Mutating a minibinder against a GAF domain-containing protein

The target was a GAF domain-containing protein from Arcobacteraceae.

Target sequence: MIEKSCLLVSTENDEIILAPAQYNQILNIQQQILEMLSINKKTSNILSKLCSLAESLLPNSVASIMLKDKKTGLMSVKSAPSIPNEGLKALENLKPGPKGGSCGNAVFRNQPQFVQDTFTDERWENLRQLAVDFNIRACWSFPIRDKAKKAIGSFALSSFEHRSPNAFHIK

Starting minibinder: MSEEEEIRREIKELAEKIKRILADNPELFIAMMISLQVNFVLPSLEFDDPVEILRSVRDELEELLELAREIRRRRQ

Co-folded model of the target and the binder:
């Protein structure tokens, strides 16, 4: 279970996951990060912090950022603070394409991908064993784009339970 | 009002529209907002002008707004 105390304590006394002030602060932090990048901060540390933030706001989720290698065209994990080394190795050299899971499709199609159930979705057909081995039941992935709006990587949220973009929040 | 101030206002308004559309799916809203931040960090090294960055953020939010509308429409 991911601890949420740093975000909930800093905003409001609302106990629910959804805290309105956090959304506005997320947008403001993005602008502040741009100003910090002008002083040449390490990008990998910032990406790791964003993955950890996502995990703190979304319980039962693991966040990852994969980047496409310009020479090979294959994707590997750039940041994933909660994925063990065996998982990182299993995700090395993932091919963008219709059989590349959520992240491979997000890059291939340059569109967000919402896989509600990795055990049945055709995008995970060649990755069923990965889903079983690491208990990944759902995976949402968003493309990361360069200045020309081309997909250069993906940001993914993997869950140990089904997750639908159409589901009501009843938890 | 400067262009920077106007775009910042537009960004806030777009984010609020998405939040209202996704009121019953806060996890998706959070995922979209964080994905925006990630999509911002890596390409920001290519921009010379903070206003260009803000325009890019606005463009991504407009795409996410349309996606949020499509998701809600399919639910109905």
């Amino acid at each position: 279970m991911i601890e949420k105390s740093c975000l909930l304590v800093s905003t409001e006394n609302d106990e629910i996951i959804l805290a309105p002030a956090q959304y506005n602060q997320i947008l403001n932090i993005q602008q502040q990060i741009l100003e910090m990048l002008s002083i040449n901060k390490k990008t990998s540390n910032i990406l790791s912090k964003l993955c950890s933030l996502a995990e703190s706001l979304l319980p039962n989720s693991v966040a990852s950022i994969m980047l496409k290698d310009k020479k090979t065209g294959l994707m590997s994990v750039k940041s994933a603070p909660s994925i063990p080394n065996e998982g990182l190795k299993a995700l090395e050299n993932l091919k963008p394409g219709p059989k590349g899971g959520s992240c491979g499709n997000a890059v291939f199609r340059n569109q967000p991908q919402f896989v509600q159930d990795t055990f049945t979705d055709e995008r995970w057909e060649n990755l069923r064993q990965l889903a079983v081995d690491f208990n990944i039941r759902a995976c949402w992935s968003f493309p990361i784009r360069d200045k020309a709006k081309k997909a250069i990587g993906s940001f993914a949220l993997s869950s140990f339970e089904h997750r639908s973009p159409n589901a009501f929040h009843i938890k | 009002m400067s262009e920077e101030e106007e775009i910042r206002r537009e960004i806030k308004e777009l984010a609020e529209k998405i939040k209202r559309i996704l009121a019953d799916n806060p996890e998706l809203f959070i995922a979209m907002m964080i994905s925006l931040q990630v999509n911002f960090v890596l390409p920001s090294l290519e921009f010379d002008d903070p206003v260009e960055i803000l325009r890019s953020v606005r463009d991504e939010l407009e795409e996410l707004l349309e996606l949020a509308r499509e998701i809600r429409r399919r639910r109905q």

Every structure and binding outcome described here comes from computational prediction, not from measurement.

The first step was F40L, in the binder's second helix. Its predicted effect on target engagement was negligible. Neither phenylalanine nor the smaller leucine held a steady contact with the target, so there was probably little to gain or lose. Binder P26 came away from target H169 at no evident cost, and the starting design remained the template, the design on which the next mutation was made.

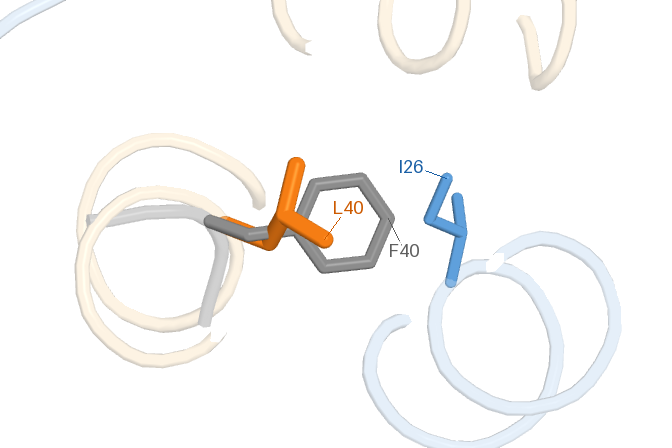
F40L near target I26, with the old side chain in gray, the new one in orange and target residues in blue. The close-ups each come from a single predicted structure, whose polar contacts are dashed; the description keeps to bonds found in a majority of the models.

Next came N39Q, in the same helix, and predicted affinity went up. Asparagine had formed a hydrogen bond to the backbone of target R145. Glutamine kept that bond and also packed against target I144 and R145, suggesting that its extra methylene let the amide do the same job while the side chain lay against the target's strand. Elsewhere, binder I11, E27 and F29 gained contacts with target Q30, W140 and L27, respectively, while binder V41 lost target L47 and binder E46 lost target K147. This variant became the template.

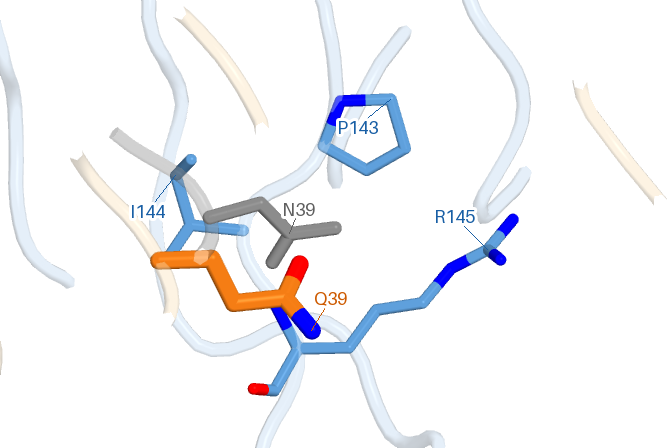
N39Q beside target P143, I144 and R145.

Applied to the template, S35G was predicted to disfavor binding. Serine, in the second helix, had nestled against target F142 and F155, whereas glycine only grazed F155. Binder I11, F29 and M33 also lost contacts. Removing even this small side chain probably left a gap against the aromatic rings, and glycine's flexibility tends to destabilize a helix. Serine was kept.

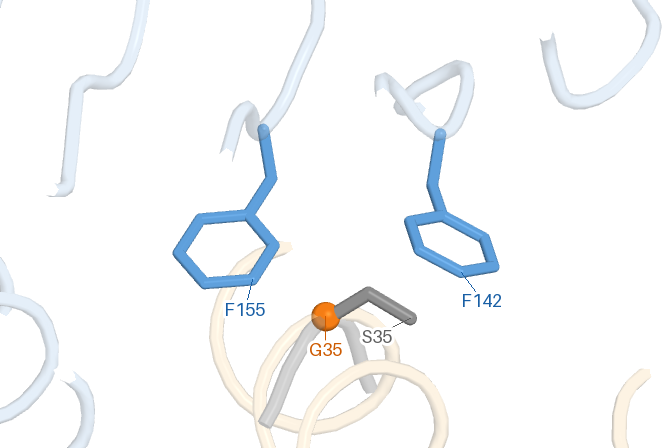
S35G with target F142 and F155.

For I30L, also in the second helix, the prediction came out worse. Isoleucine had rested on target L18, L57 and L58, but leucine left that patch for target I26, and binder I34 lost its contact with target L53. The two side chains are equal in size and similarly hydrophobic, which points to shape as the likely cause: isoleucine branches at the beta carbon, next to the backbone, and leucine one carbon farther out. The template was unchanged.

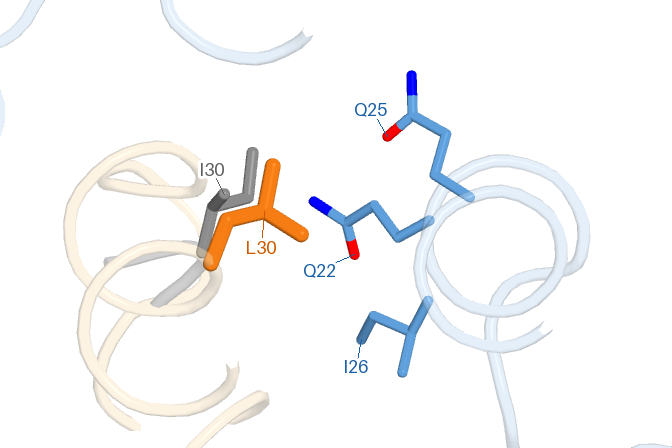
I30L with target Q22, Q25 and I26.

With E52K introduced in the third helix, the binder's computed affinity fell. Glutamate had formed a salt bridge with K147, on a target loop, and lysine found no lasting partner. Binder M33 also slipped off target I29. The charge reversal most likely replaced an attraction with a repulsion between two lysines, and it was not carried forward.

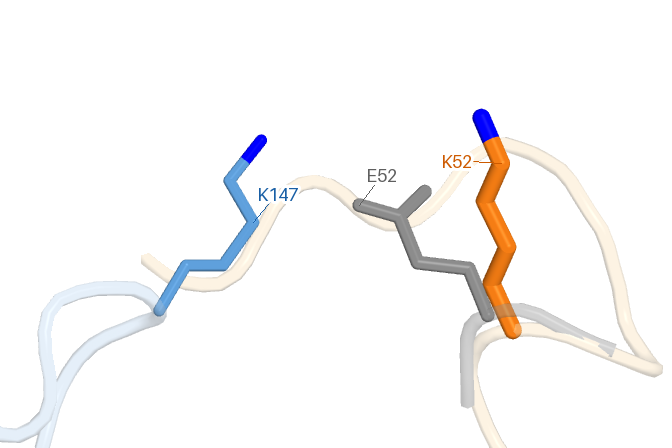
E52K and target K147.

D48W, in the loop between the binder's second and third helices, left predicted engagement comparable to the template's. Aspartate had only brushed target K147, and tryptophan did no more, although binder L54 picked up a contact with target L34. A large aromatic ring usually helps when it has a surface to bury against, and this one apparently found none. Aspartate stayed.

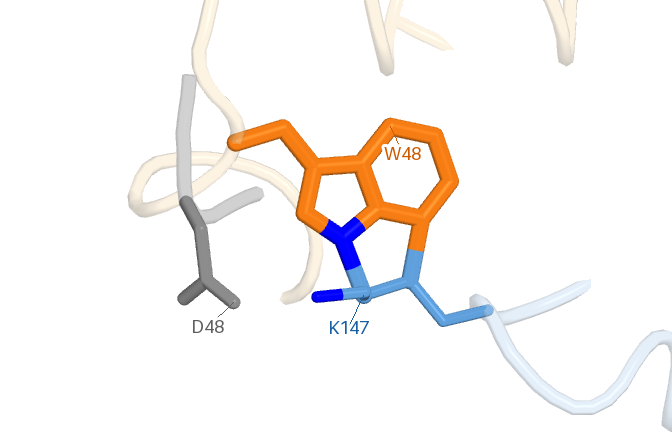
D48W near target K147.

Predicted affinity for the I30T variant stayed about the same. Threonine gave up isoleucine's contact with target L18 but held on to target L57 and L58, while binder E27 lost target W140. Threonine is smaller and more polar than isoleucine, yet shares its beta branch. Together with I30L, this suggested that a shape able to sit on L57 and L58 mattered more than hydrophobicity alone. The template kept isoleucine.

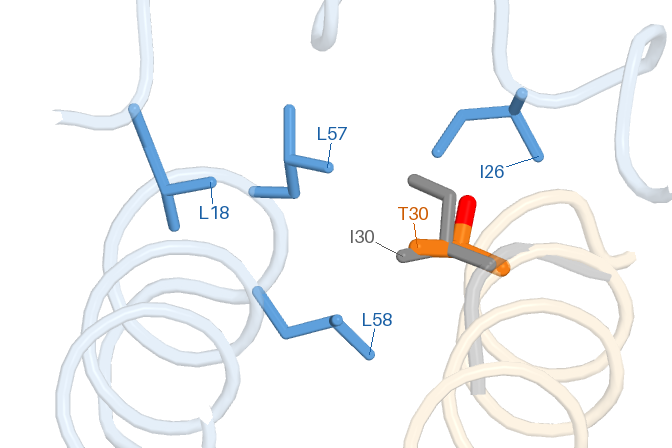
I30T with target L18, I26, L57 and L58.

F29M, in the second helix, weakened modelled binding when applied to the template. Phenylalanine had lain against Y23, I26 and L27 on a target helix, whereas methionine touched target L18 instead, and the binder shifted on the target. Binder N25 and Q37 found new contacts, but binder I11 lost target Q30, and binder M33 and Q37 both lost target I29. The broad, rigid ring probably seated this side of the binder in a way that a slender, flexible chain could not. The mutation was dropped.

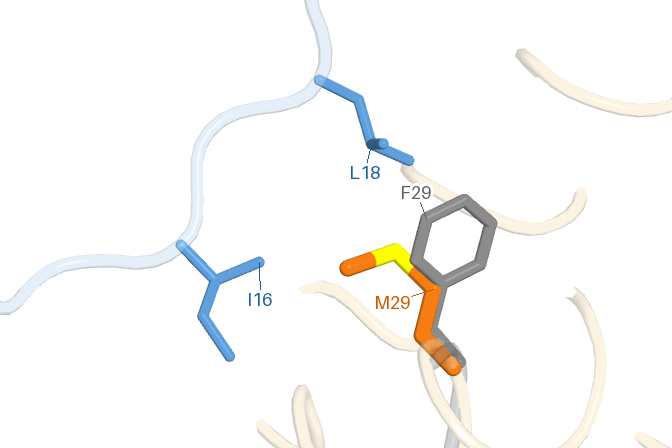
F29M with target I16 and L18.

The computed verdict on L67Q, in the third helix, was that it bound less well. Leucine had packed against target P112 and F114, and glutamine retained only P112. The binder moved, bringing its L64 onto target F142 while its I11 and F29 lost contacts on the other side of the interface. A polar amide was probably a poor match for these nonpolar rings, so leucine remained in the template.

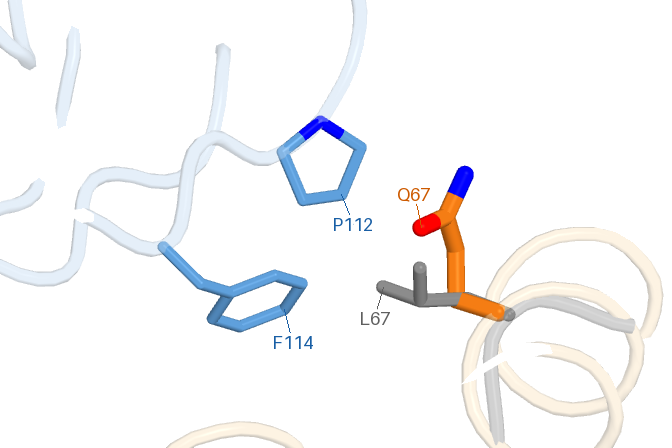
L67Q with target P112 and F114.

With Q39S introduced, predicted affinity dropped. Serine made only glancing contact with target P143, I144 and R145, losing both glutamine's packing and its hydrogen bond to the R145 backbone. The residues tried here fitted a simple reading based on reach: serine was too short to bond, asparagine could bond, and glutamine could both bond and pack. Glutamine was retained.

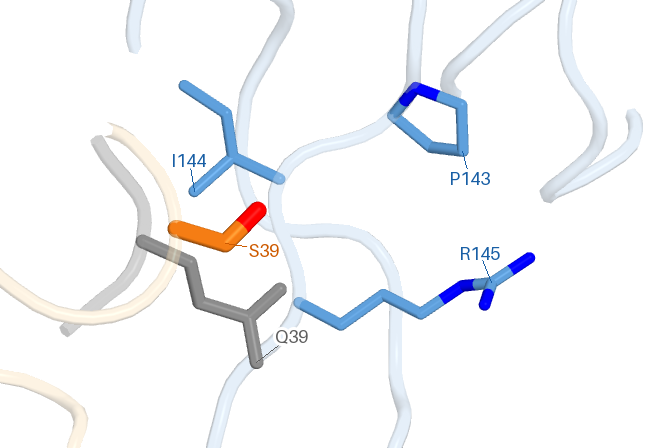
Q39S beside target P143, I144 and R145.

P43T, late in the second helix, improved predicted engagement relative to the template. The binder's proline had packed against the target's own T43, while the new threonine only skimmed target R145, D146 and I152. Binder L45 lost target D146, and binder E46 moved against that aspartate despite their like charges. Binder V41 regained target L47, but it had also done so in the weaker S35G, I30L and Q39S variants. The contacts therefore did not explain the gain. One possibility is that the helix settled better without proline, which lacks the backbone NH needed for helical hydrogen bonding. The variant carrying N39Q+P43T became the template.

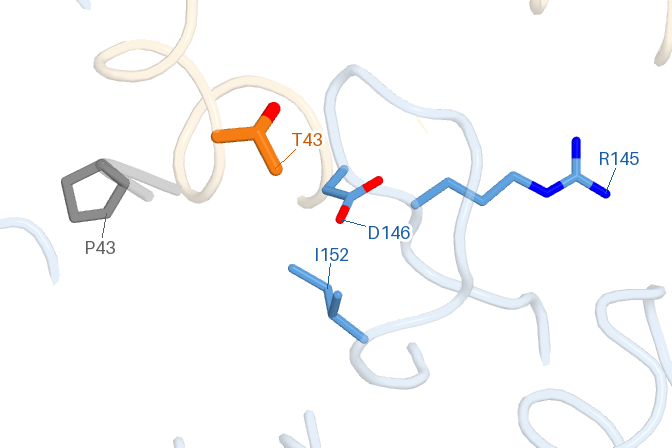
P43T with target R145, D146 and I152.

For E16A, in the first helix, predicted affinity hardly moved. Glutamate had leaned on target L27, which alanine scarcely reached, and binder I30 gained a contact with target Y23. Either the glutamate contributed little or the new contact made up for it. The template kept E16.

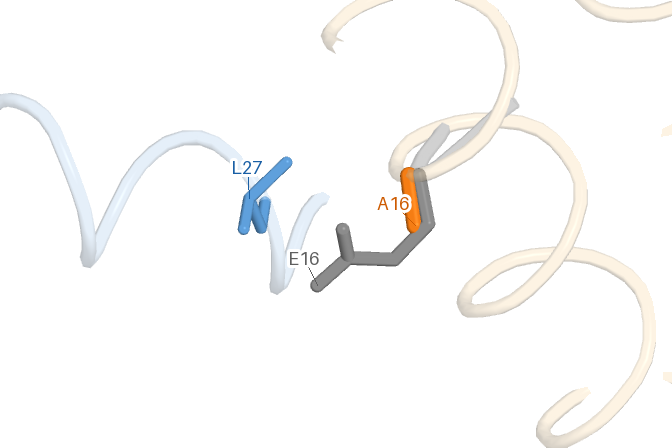
E16A near target L27.

On the same template, L28F was neutral for predicted binding. At this position early in the second helix, leucine and phenylalanine both packed against target F114 and W140. The aromatic patch evidently had room for either hydrophobic side chain, but the larger one gained no new partner, and leucine stayed.

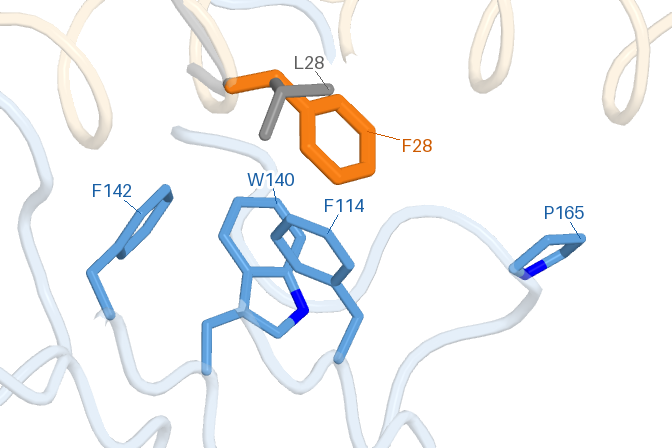
L28F with target F114, W140, F142 and P165.

For R75T, at the end of the third helix, the prediction showed no real difference. Arginine had no persistent contact with the target, while threonine touched target N166. A small contact so near the binder's terminus, where chains tend to fray, probably added little. The mutation was not adopted.

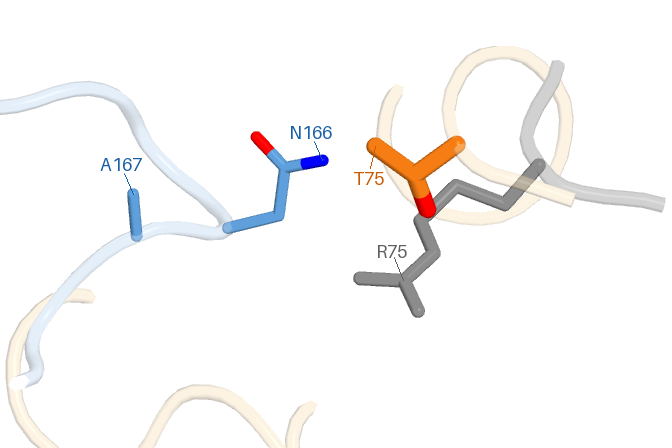
R75T near target N166 and A167.

With M33I introduced in the second helix, computed affinity held steady. Isoleucine packed against target I26 and I29 just as methionine had, suggesting that this surface accepted either a straight or a branched hydrophobic chain. Binder N25 gained a hydrogen bond to the backbone of target P165, and binder L28 packed against that proline, without a clear benefit. Methionine was kept.

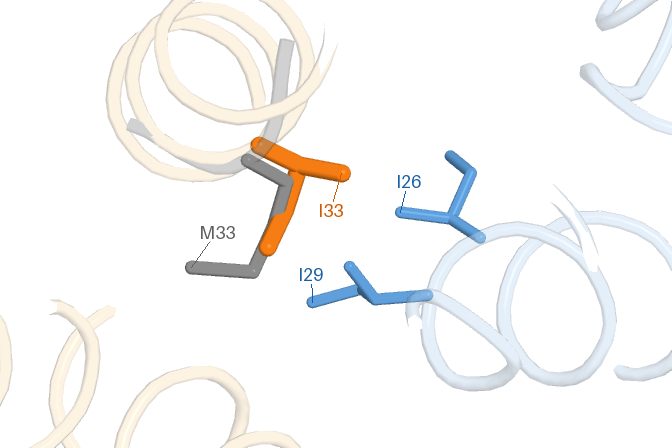
M33I with target I26 and I29.

The best design overall was the template carrying N39Q+P43T. It was predicted to bind far better than the starting design, and its interface was modelled with confidence.

Final minibinder: MSEEEEIRREIKELAEKIKRILADNPELFIAMMISLQVQFVLTSLEFDDPVEILRSVRDELEELLELAREIRRRRQ

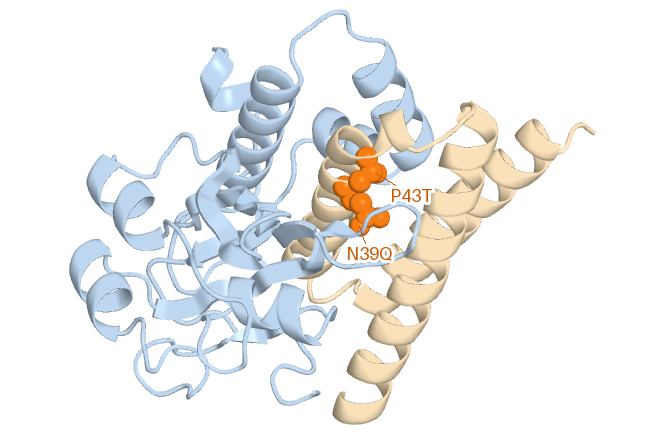
The final complex, with the target in pale blue, the binder in pale orange and the side chains changed by N39Q+P43T as orange spheres.

For this target, the predictions favored a largely hydrophobic second helix laid across both its helices and its strands. Binder position 29 did best with an aromatic ring against target I26 and L27, and position 30 with a beta-branched side chain on target L57 and L58. Position 35 preferred serine to glycine against target F142 and F155. Positions 28 and 33 each accepted either hydrophobic residue tried. Binder I34, V38, V41 and L42 covered the nonpolar surface that includes target L47, L50, I65 and F155, although no mutation tested them.

Beside that core, the predictions favored glutamine at binder position 39, long enough to pack on target I144 and R145 while bonding to the R145 backbone, and threonine over proline at 43. On the third helix they favored a nonpolar residue at 67, by target P112 and F114, and an acidic one at 52, facing target K147. The untested binder E60 and E63 extended that charge pairing to target R145 and, for E60, K149.

The changes to avoid, by these predictions, were shortening the side chains at binder positions 35 and 39, putting methionine at 29 or leucine at 30, making 67 polar, and placing a positive charge at 52. The substitutions tried at 16, 40, 48 and 75 made little difference to predicted binding.